Target, bleomycin resistance protein: MPSGGFARLVPEFDVFDLERSKNFWCDILGFQIAYQRPENLFIYIELQGAQVMLNQRNGNWETEPLERPLGRGINFQISVDSVAPLLDALKQHKWALFKECHDAWYRIAGEERGNRQFLVQDPDGYLLRFAEDLGKR

Starting design, an 86-residue minibinder: GDIDEVDVTIRDDDGKEVRLTVKKDGDDIDITVTKGDFNKDFRVNLADDDDWPFWVTYRRDDDDPDKLVVIVQNEYGKASSFTVDL

In silico complex, binder last:
């Protein structure tokens, strides 16, 4: 069970090889398995309140034939307390980044708020944006 | 069968077509970038021999929006990148 209860929006990713995905999401990035259905090749994972479902493709959710990179036109912003541990783990495993760590400042309601963020693609190309809140300036 | 060649078509800000032909050649990947009469080849190595298949993604360069960063990546997180003038 997810530690803070189920989130209101939880993406479910079809993946080509669940064990490959577990290696990236769980072993490298440190997502924890909240529950799983191994007989269905399905896991529900969480990190710092972010929740994601990974499902090995079986035809049920394929609106078009799947070709990598998956998730085209979408990135998933995942808020974390700090990007440093994730960057360290990716570097240790020699996993390339889509975009290097940088600070980005956005105008929101008359003020600027910042994220320290990087982007990385998972084994199927799903584009993830890990963001650490820098607050306002 | 395995796919030894991938064609990717993107458009620059003026709507002009930029074509990338990405092709395996042994342990290396040959990339041809074509824009009009312009043609330029790049050769990258994704490390180990078993890193196929791969895919191509792209983004604007961080410092120069008239440059495109092209990224060739596989399911193991191995990648090579290069820039193309748009």
């Amino acid at each position: 069970m997810p530690s803070g209860g189920f989130a209101r929006l939880v993406p479910e990713f079809d993946v080509f090889d669940l064990e490959r995905s577990k290696n990236f999401w769980c072993d490298i990035l440190g997502f924890q398995i909240a529950y799983q259905r191994p007989e269905n090749l399905f896991i529900y994972i969480e990190l710092q309140g972010a929740q994601v479902m990974l499902n090995q493709r079986n035809g049920n959710w394929e609106t078009e034939p799947l070709e990598r990179p998956l998730g085209r036109g979408i990135n998933f912003q995942i808020s974390v307390d700090s990007v440093a541990p994730l960057l360290d783990a990716l570097k240790q495993h020699k996993w390339a980044l889509f975009k290097e760590c940088h600070d980005a400042w956005y105008r929101i309601a008359g003020e600027e708020r910042g994220n320290r963020q990087f982007l990385v693609q998972d084994p199927d190309g799903y584009l993830l944006r890990f963001a650490e809140d820098l607050g306002k300036r | 069968g395995d796919i030894d060649e991938v064609d990717v078509t993107i458009r620059d800000d003026d709507g002009k077509e930029v074509r990338l032909t990405v092709k395996k050649d042994g342990d290396d990947i040959d990339i041809t970038v074509t824009k009009g009469d312009f043609n330029k080849d790049f050769r990258v190595n994704l490390a180990d021999d078993d890193d196929w298949p791969f895919w191509v993604t792209y983004r604007r360069d961080d410092d120069d929006p008239d440059k495109l960063v092209v990224i060739v990546q596989n399911e193991y997180g191995k990648a090579s990148s290069f820039t193309v003038d748009l």

The site on the target is built mostly from loop residues (Arg68, Pro69, Lys94 to Ala96, Phe98, Lys99, Pro123 and Asp124), with Arg20 and His93 in helices and Gln121, Asp122 and Gly125 in strands. The structures and binding effects described here are all computed, and none is measured.

In the starting binder, strand 5 presents Trp55, Thr57 and Arg59 to the target, and strand 6 adds Ile71. Gly77 in strand 7 forms a backbone hydrogen bond, while loop residues Asp62, Glu75 and Tyr76 meet the target's basic side chains. Each step is compared with the working design, the best so far.

## Step 1: position 62

Asp62Gln is predicted to be neutral, and the working design is unchanged. This binder loop residue trades its salt bridge with target Lys99 for simple contact, while binder Trp55 gains a hydrogen bond to target Gln121. The charge pair appears dispensable, as exposed salt bridges often are.

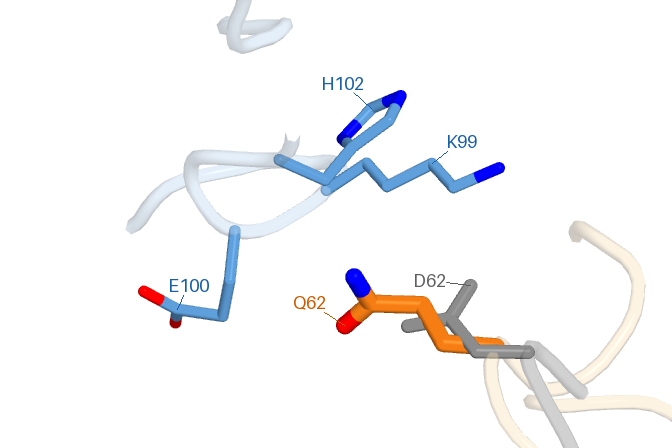
Asp62Gln near target Lys99, Glu100 and His102, with the old side chain gray, the new one orange and target residues blue. Dashes in these pictures mark polar contacts in a single prediction; the description keeps to bonds found in a majority of the models.

## Step 2: positions 76 and 77

Tyr76Asn + Gly77Asn ranks far lower and is discarded. Binder Tyr76 had rested against target Arg20 and hydrogen-bonded to it, and Gly77 had paired backbone to backbone with target Ala96. The variant cannot be placed reliably on the target. A side chain at 77 may obstruct that close approach, but either change could be responsible.

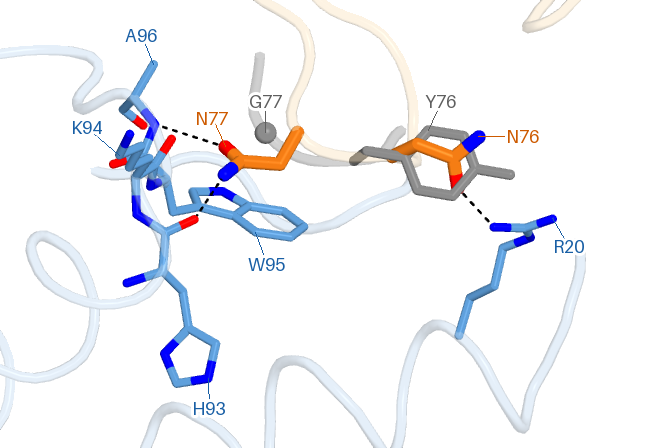
Tyr76Asn + Gly77Asn with target Arg20 and His93 to Ala96.

## Step 3: positions 55 and 75

Trp55Phe + Glu75Asp is predicted to stabilize the complex and becomes the working design. Phe55 keeps the tryptophan's contacts with target Arg68, Pro69, Asp124 and Gly125, and exchanges Pro123 for Gln121. The shorter Asp75 stays against target Pro123 but gives up salt bridges to Arg20 and Arg68, instead bonding to Arg20 through its backbone.

Binder Pro53 now meets Arg68, and Tyr76 loses its hydrogen bond to Arg20. The smaller ring may seat better, although the two changes cannot be separated.

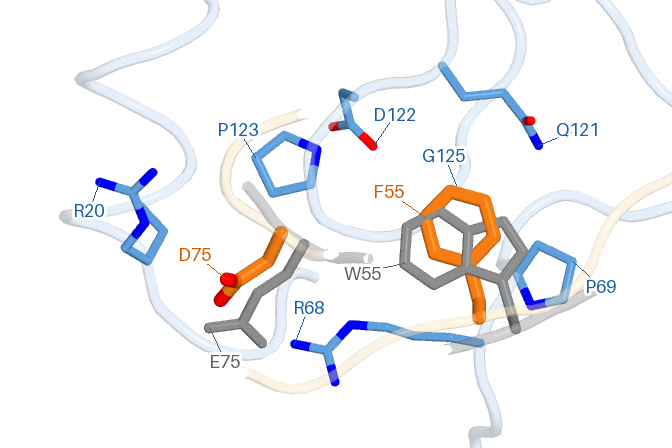
Trp55Phe + Glu75Asp with target Arg20, Arg68, Pro69, Gln121, Pro123 and neighbors.

## Step 4: positions 55 and 57

Phe55Tyr + Thr57Ser is predicted to be harmless but brings no gain, so it is not kept. Tyr55 preserves the ring's contacts and adds a hydrogen bond to the backbone of target Asp122. Ser57 hydrogen-bonds to target Gln121 but lacks threonine's packing against Gln121 and Phe98. The extra polar bonds may only repay the cost of removing those groups from water.

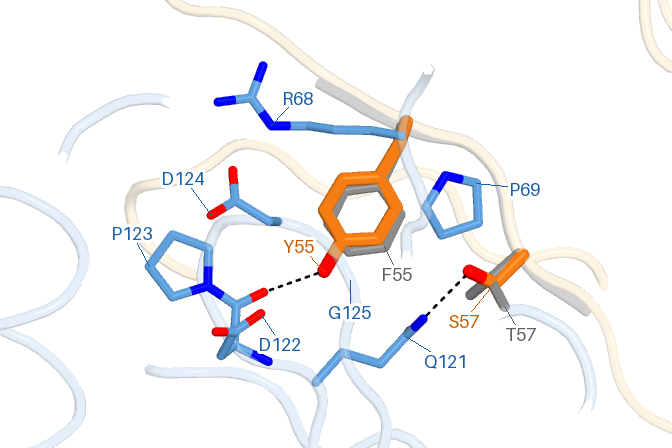
Phe55Tyr + Thr57Ser with target Arg68, Pro69 and Gln121 to Gly125.

## Step 5: position 56

Val56Ile ranks about level with the working design, which stays. Both side chains only graze target Pro69. Neighboring residues in a strand point in opposite directions, so position 56 probably faces away from the surface that binder Phe55 and Thr57 engage.

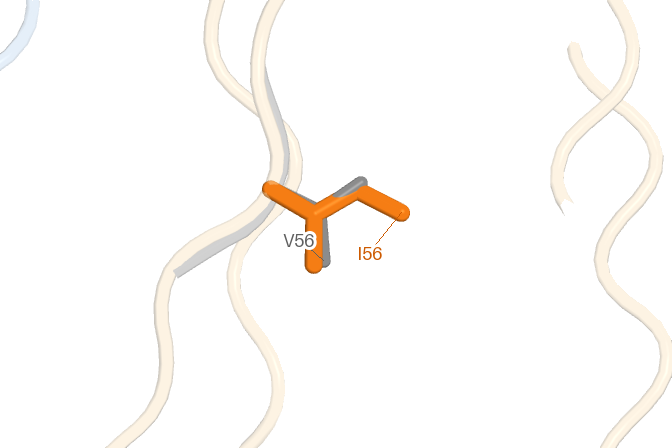
Val56Ile, with no target residue near enough to draw.

## Step 6: position 58

Tyr58Thr is predicted to be neutral and is not retained. The large ring and the small branched side chain each make only marginal contact with target Phe98, consistent with another strand 5 position that contributes little to the interface.

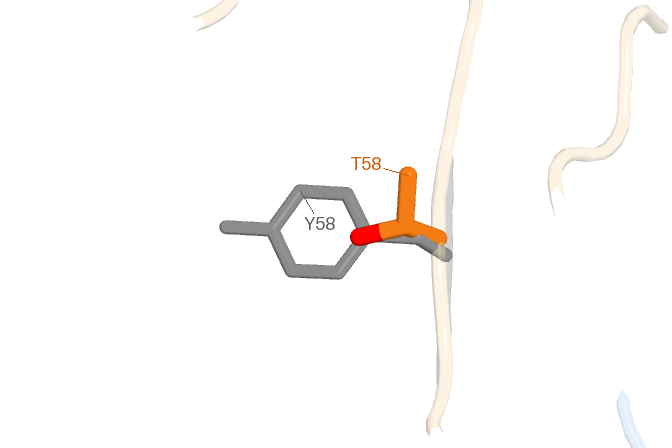
Tyr58Thr, with no target residue in drawing range.

## Step 7: positions 54 and 59

Phe54Leu + Arg59Met is predicted to destabilize the complex and is dropped. Leu54 loses a faint contact with target Arg68. Met59 still lies against target Phe98, but cannot donate arginine's hydrogen bond to that residue's backbone. This loss is the likelier cause, and it is not made good by binder Asp75 and Tyr76 gaining a salt bridge and a hydrogen bond, respectively, to target Arg20.

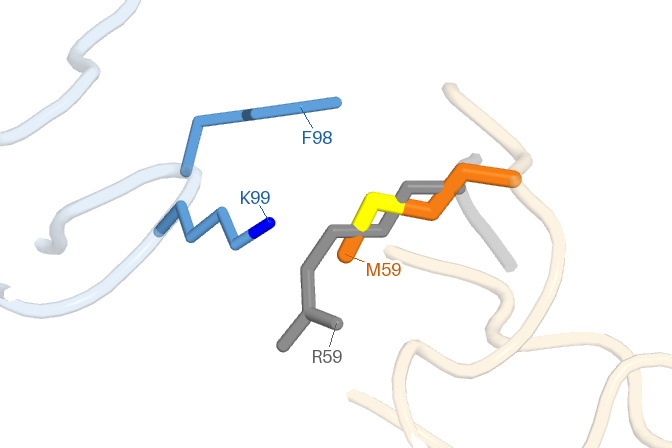
Arg59Met beside target Phe98 and Lys99.

## Step 8: positions 76 and 78

Tyr76Leu + Lys78Arg is expected to be a stronger binder and is carried forward. Leu76 maintains contact with target Arg20, so an aromatic ring seems unnecessary there. In strand 7, Lys78 had only brushed target Lys94, whereas Arg78 lies along it and hydrogen-bonds to the backbones of His93 and Lys94. A guanidinium group is well suited to bridging neighboring carbonyls.

Binder Asp75 also gains packing and a salt bridge with Arg20, so the benefit may have several sources.

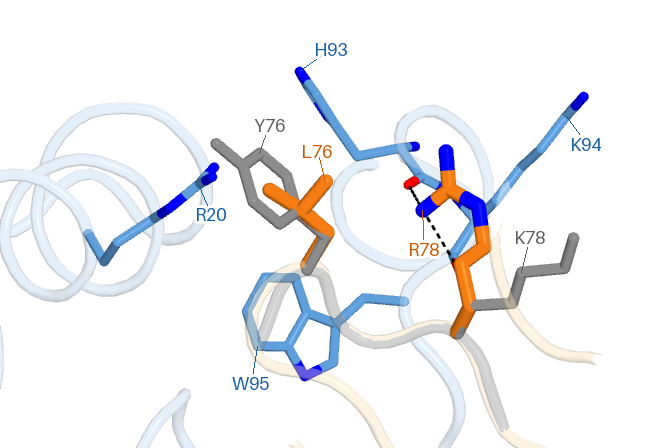
Tyr76Leu + Lys78Arg with target Arg20, His93, Lys94 and Trp95.

## Step 9: positions 55 and 71

Phe55Leu + Ile71Arg is predicted to be strongly deleterious and is rejected. Leu55 no longer reaches target Asp124. Arg71 replaces isoleucine's nonpolar contact with target Phe98 by hydrogen bonds to Gln121 and the backbones of Ala96 and Leu97.

Nearby, binder Gln73 switches its hydrogen bond from the backbone of Gln121 to that of Ala96, Thr57 leaves Phe98, and Asp75 leaves Pro123. The new polar bonds apparently do not compensate for the disturbed packing, whichever change causes it.

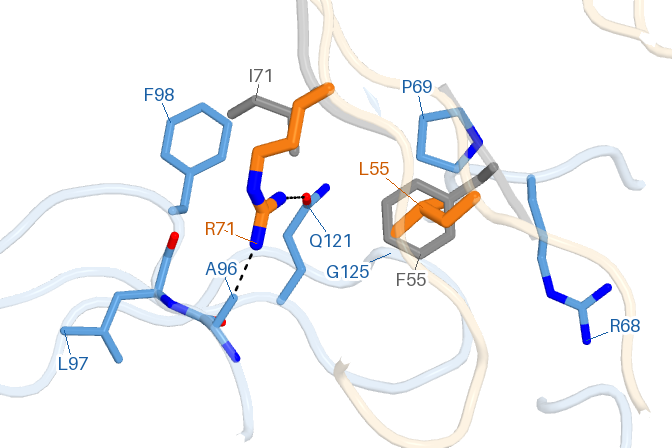
Phe55Leu + Ile71Arg with target Arg68, Pro69, Ala96 to Phe98, Gln121 and Gly125.

## Step 10: positions 57 and 78

Thr57Ser + Arg78Gly ranks lower, leaving the working design in place. Ser57 keeps a hydrogen bond to target Gln121 but sheds the packing against it and Phe98. Gly78 loses the bonds to the backbones of target His93 and Lys94 and scarcely contacts the latter. Since serine was tolerated in step 4, removal of the arginine is the more probable cause.

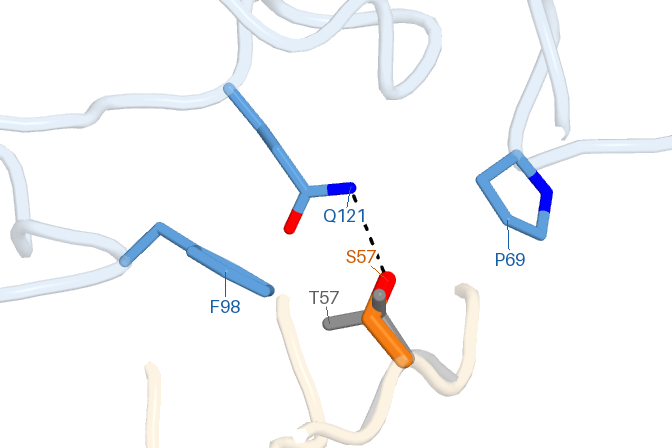
Thr57Ser with target Pro69, Phe98 and Gln121.

## Step 11: positions 1 and 57

Gly1Asp + Thr57Ser is predicted to have no clear effect and is not adopted. The binder's first residue loses a glancing contact with target Arg68, and Ser57 again retains only the hydrogen bond to Gln121. Threonine's methyl group thus appears expendable, which strengthens the inference that Arg78 mattered in step 10.

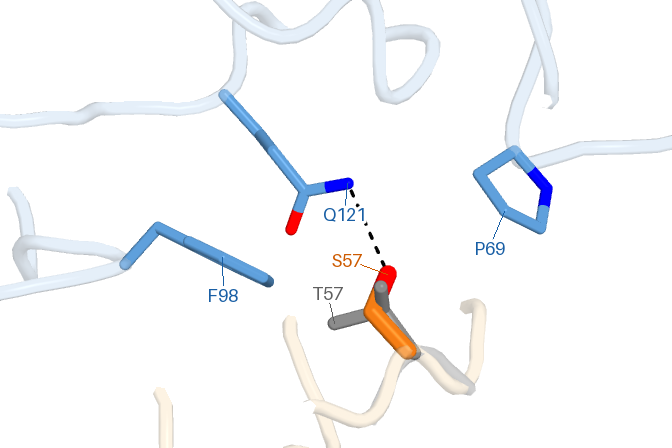
Thr57Ser beside target Pro69, Phe98 and Gln121.

## Step 12: positions 56 and 77

Val56Ala + Gly77Ala is predicted to destabilize the complex severely and is set aside. No dependable binding arrangement emerges. Binder Val56 had hardly touched the target, whereas Gly77 had bonded to the backbone of target Ala96. Even a methyl group may be too large there, although trimming Val56 could also weaken the binder's own sheet.

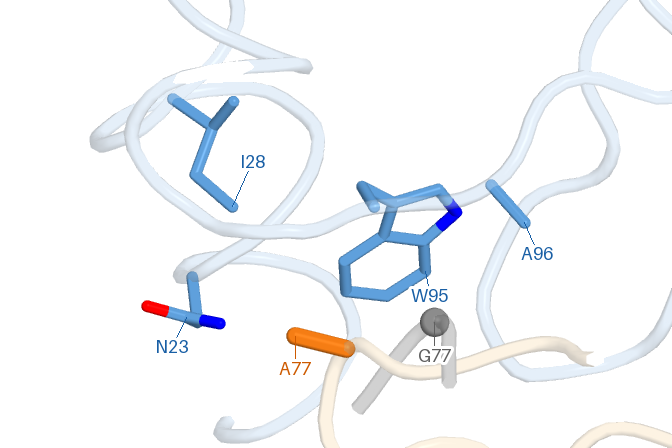
Gly77Ala, laid onto the earlier design's pose, with target Asn23, Ile28, Trp95 and Ala96.

## Step 13: position 47

Ala47Ser is predicted to be beneficial and joins the working design. This binder loop position has no persistent contact with the target as either residue, so the contacts do not explain the gain.

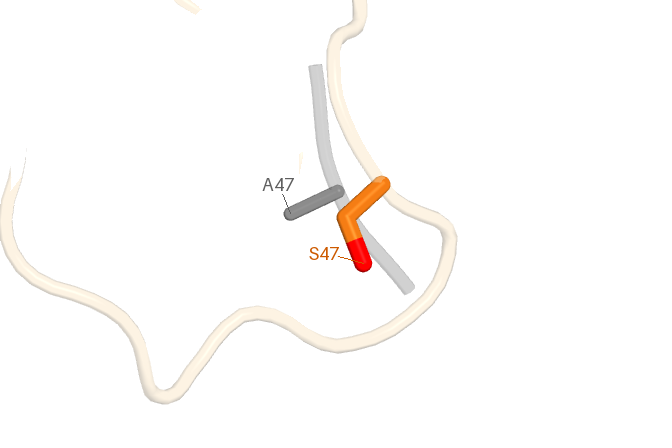
Ala47Ser, with no target residue close enough to show.

## Step 14: position 59

Arg59Val is expected to give a weaker binder, and arginine stays. Like methionine in step 7, valine touches target Phe98 but cannot hydrogen-bond to its backbone. This time the change is isolated, supporting the view that nonpolar contact alone is insufficient at this position.

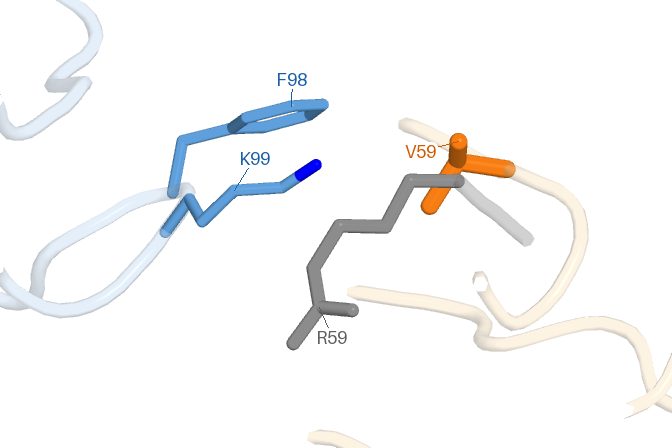
Arg59Val next to target Phe98 and Lys99.

## Step 15: positions 57 and 76

Thr57Arg + Leu76Phe ranks much lower and is discarded. Arg57 still contacts target Phe98 and hydrogen-bonds to Gln121, and Phe76 still meets target Arg20. However, binder Arg59 loses its hold on Phe98, and Gln73 loses its bond to the Gln121 backbone. Because position 76 has already accommodated a tyrosine ring, crowding by the long Arg57 is the more plausible explanation.

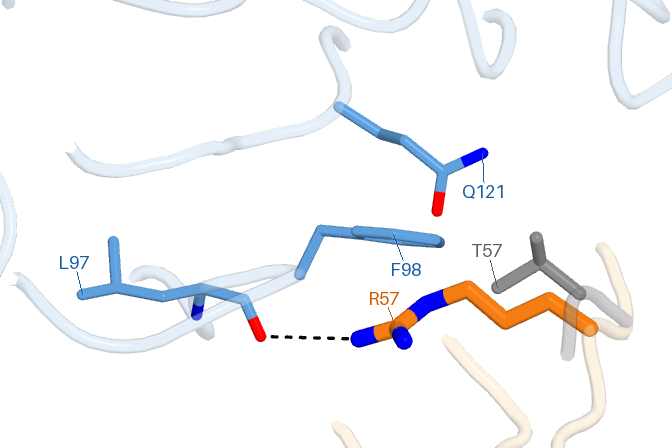
Thr57Arg with target Leu97, Phe98 and Gln121.

## Step 16: position 55

Phe55Asp is predicted to be very harmful and is not kept. The variant has no credible modelled placement on the target. The change removes the ring that covered target Arg68, Pro69, Gln121, Asp124 and Gly125, and probably puts a poorly solvated negative charge near Asp124.

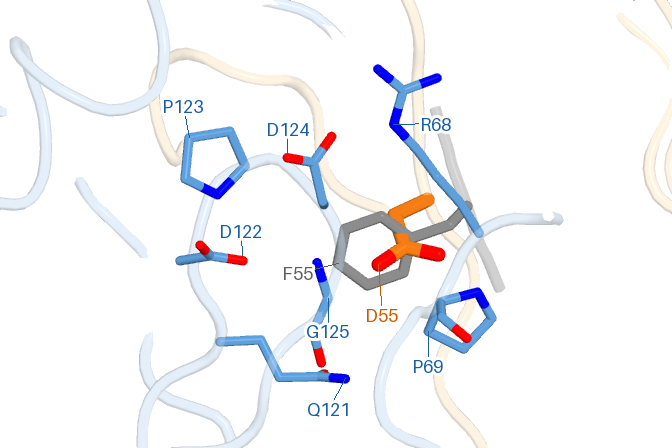
Phe55Asp, superimposed on the earlier design's pose, with target Arg68, Pro69 and Gln121 to Gly125.

## Step 17: positions 71 and 77

Ile71Asn + Gly77Val is expected to be a far weaker binder and is rejected. Its position on the target is too uncertain to assign contacts. Binder Ile71 touches target Phe98 only lightly in the working design, so suspicion falls mainly on the branched valine beside target Ala96. Asparagine, alanine and valine at 77 all accompany the same outcome, though none is tested alone.

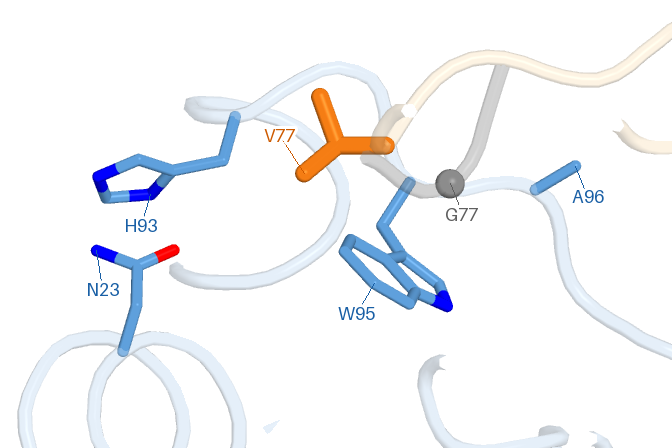
Gly77Val with target Asn23, His93, Trp95 and Ala96.

## Step 18: positions 55 and 75

Phe55Met + Asp75Gln is predicted to be strongly deleterious, and the working design stands. Met55, like leucine, fails to reach target Asp124. Uncharged Gln75 still touches target Arg20 and gains a hydrogen bond to Arg68, but loses the Arg20 salt bridge and the Pro123 contact.

Binder Leu76 also leaves Arg20, and Gln73 again shifts from target Gln121 to Ala96. Losing the flat ring, the charge or both could account for the result.

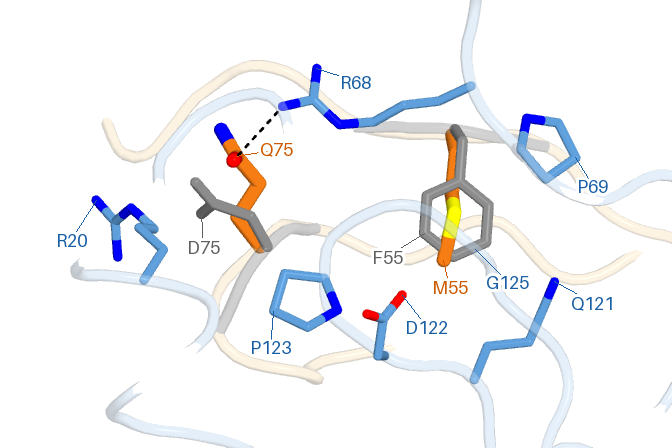
Phe55Met + Asp75Gln with target Arg20, Arg68, Pro69, Gln121, Pro123 and neighbors.

## Step 19: positions 7 and 53

Asp7Asn + Pro53Asp is predicted to be helpful and becomes the working design. Position 7, in strand 1, makes no lasting target contact before or after. In the binder loop preceding strand 5, Asp53 replaces proline's contact with target Arg68 by a salt bridge. Binder Asp75 also pairs with Arg68, and the backbone of Asp51 hydrogen-bonds to target Arg20. Better charge complementarity is a reasonable explanation, although Asn7 may contribute indirectly.

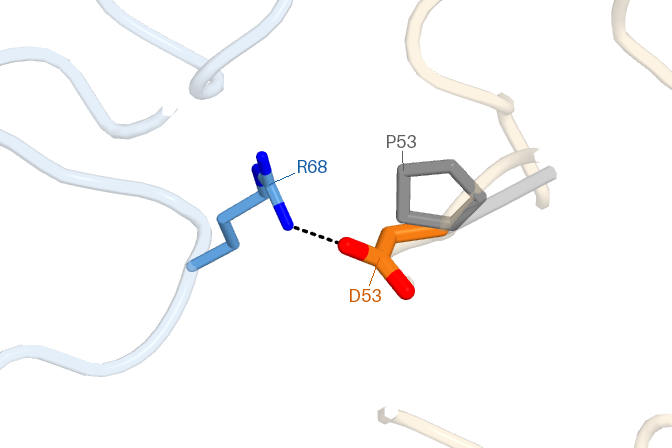
Pro53Asp with target Arg68.

## What the target favors

The best design carries Asp7Asn + Ala47Ser + Pro53Asp + Trp55Phe + Glu75Asp + Tyr76Leu + Lys78Arg. It ranks far higher than the start, and its interface is predicted with confidence.

Final sequence: GDIDEVNVTIRDDDGKEVRLTVKKDGDDIDITVTKGDFNKDFRVNLSDDDDWDFFVTYRRDDDDPDKLVVIVQNDLGRASSFTVDL

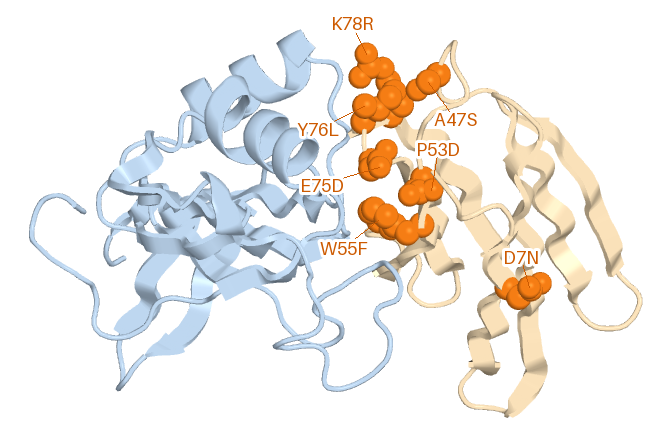
The final complex, with the target pale blue, the binder pale orange and side chains that differ from the start as orange spheres.

The predictions favor an aromatic ring at binder position 55, with phenylalanine or tyrosine covering the target patch from Arg68 and Pro69 to Asp124 and Gly125. They favor glycine at 77, where the binder backbone meets target Ala96, and a small hydroxyl side chain at 57 facing Gln121. Arginines at 59 and 78 suit the target backbone at Phe98 and at His93 and Lys94, respectively.

Around target Arg20 and Arg68, the favored combination is aspartate at binder positions 53 and 75 with leucine at 76. Ile71 beside target Phe98 and Gln73 bonded to the Gln121 backbone are best preserved. Much of this evidence comes from paired changes, so individual contributions remain inferred.

The predictions argue against a nonaromatic residue at 55, any side chain at 77, a long one at 57, and nonpolar replacements at 59. They show little to gain from the changes tried at 1, 56, 58 and 62, or from new hydrogen bonds that come at the expense of existing packing.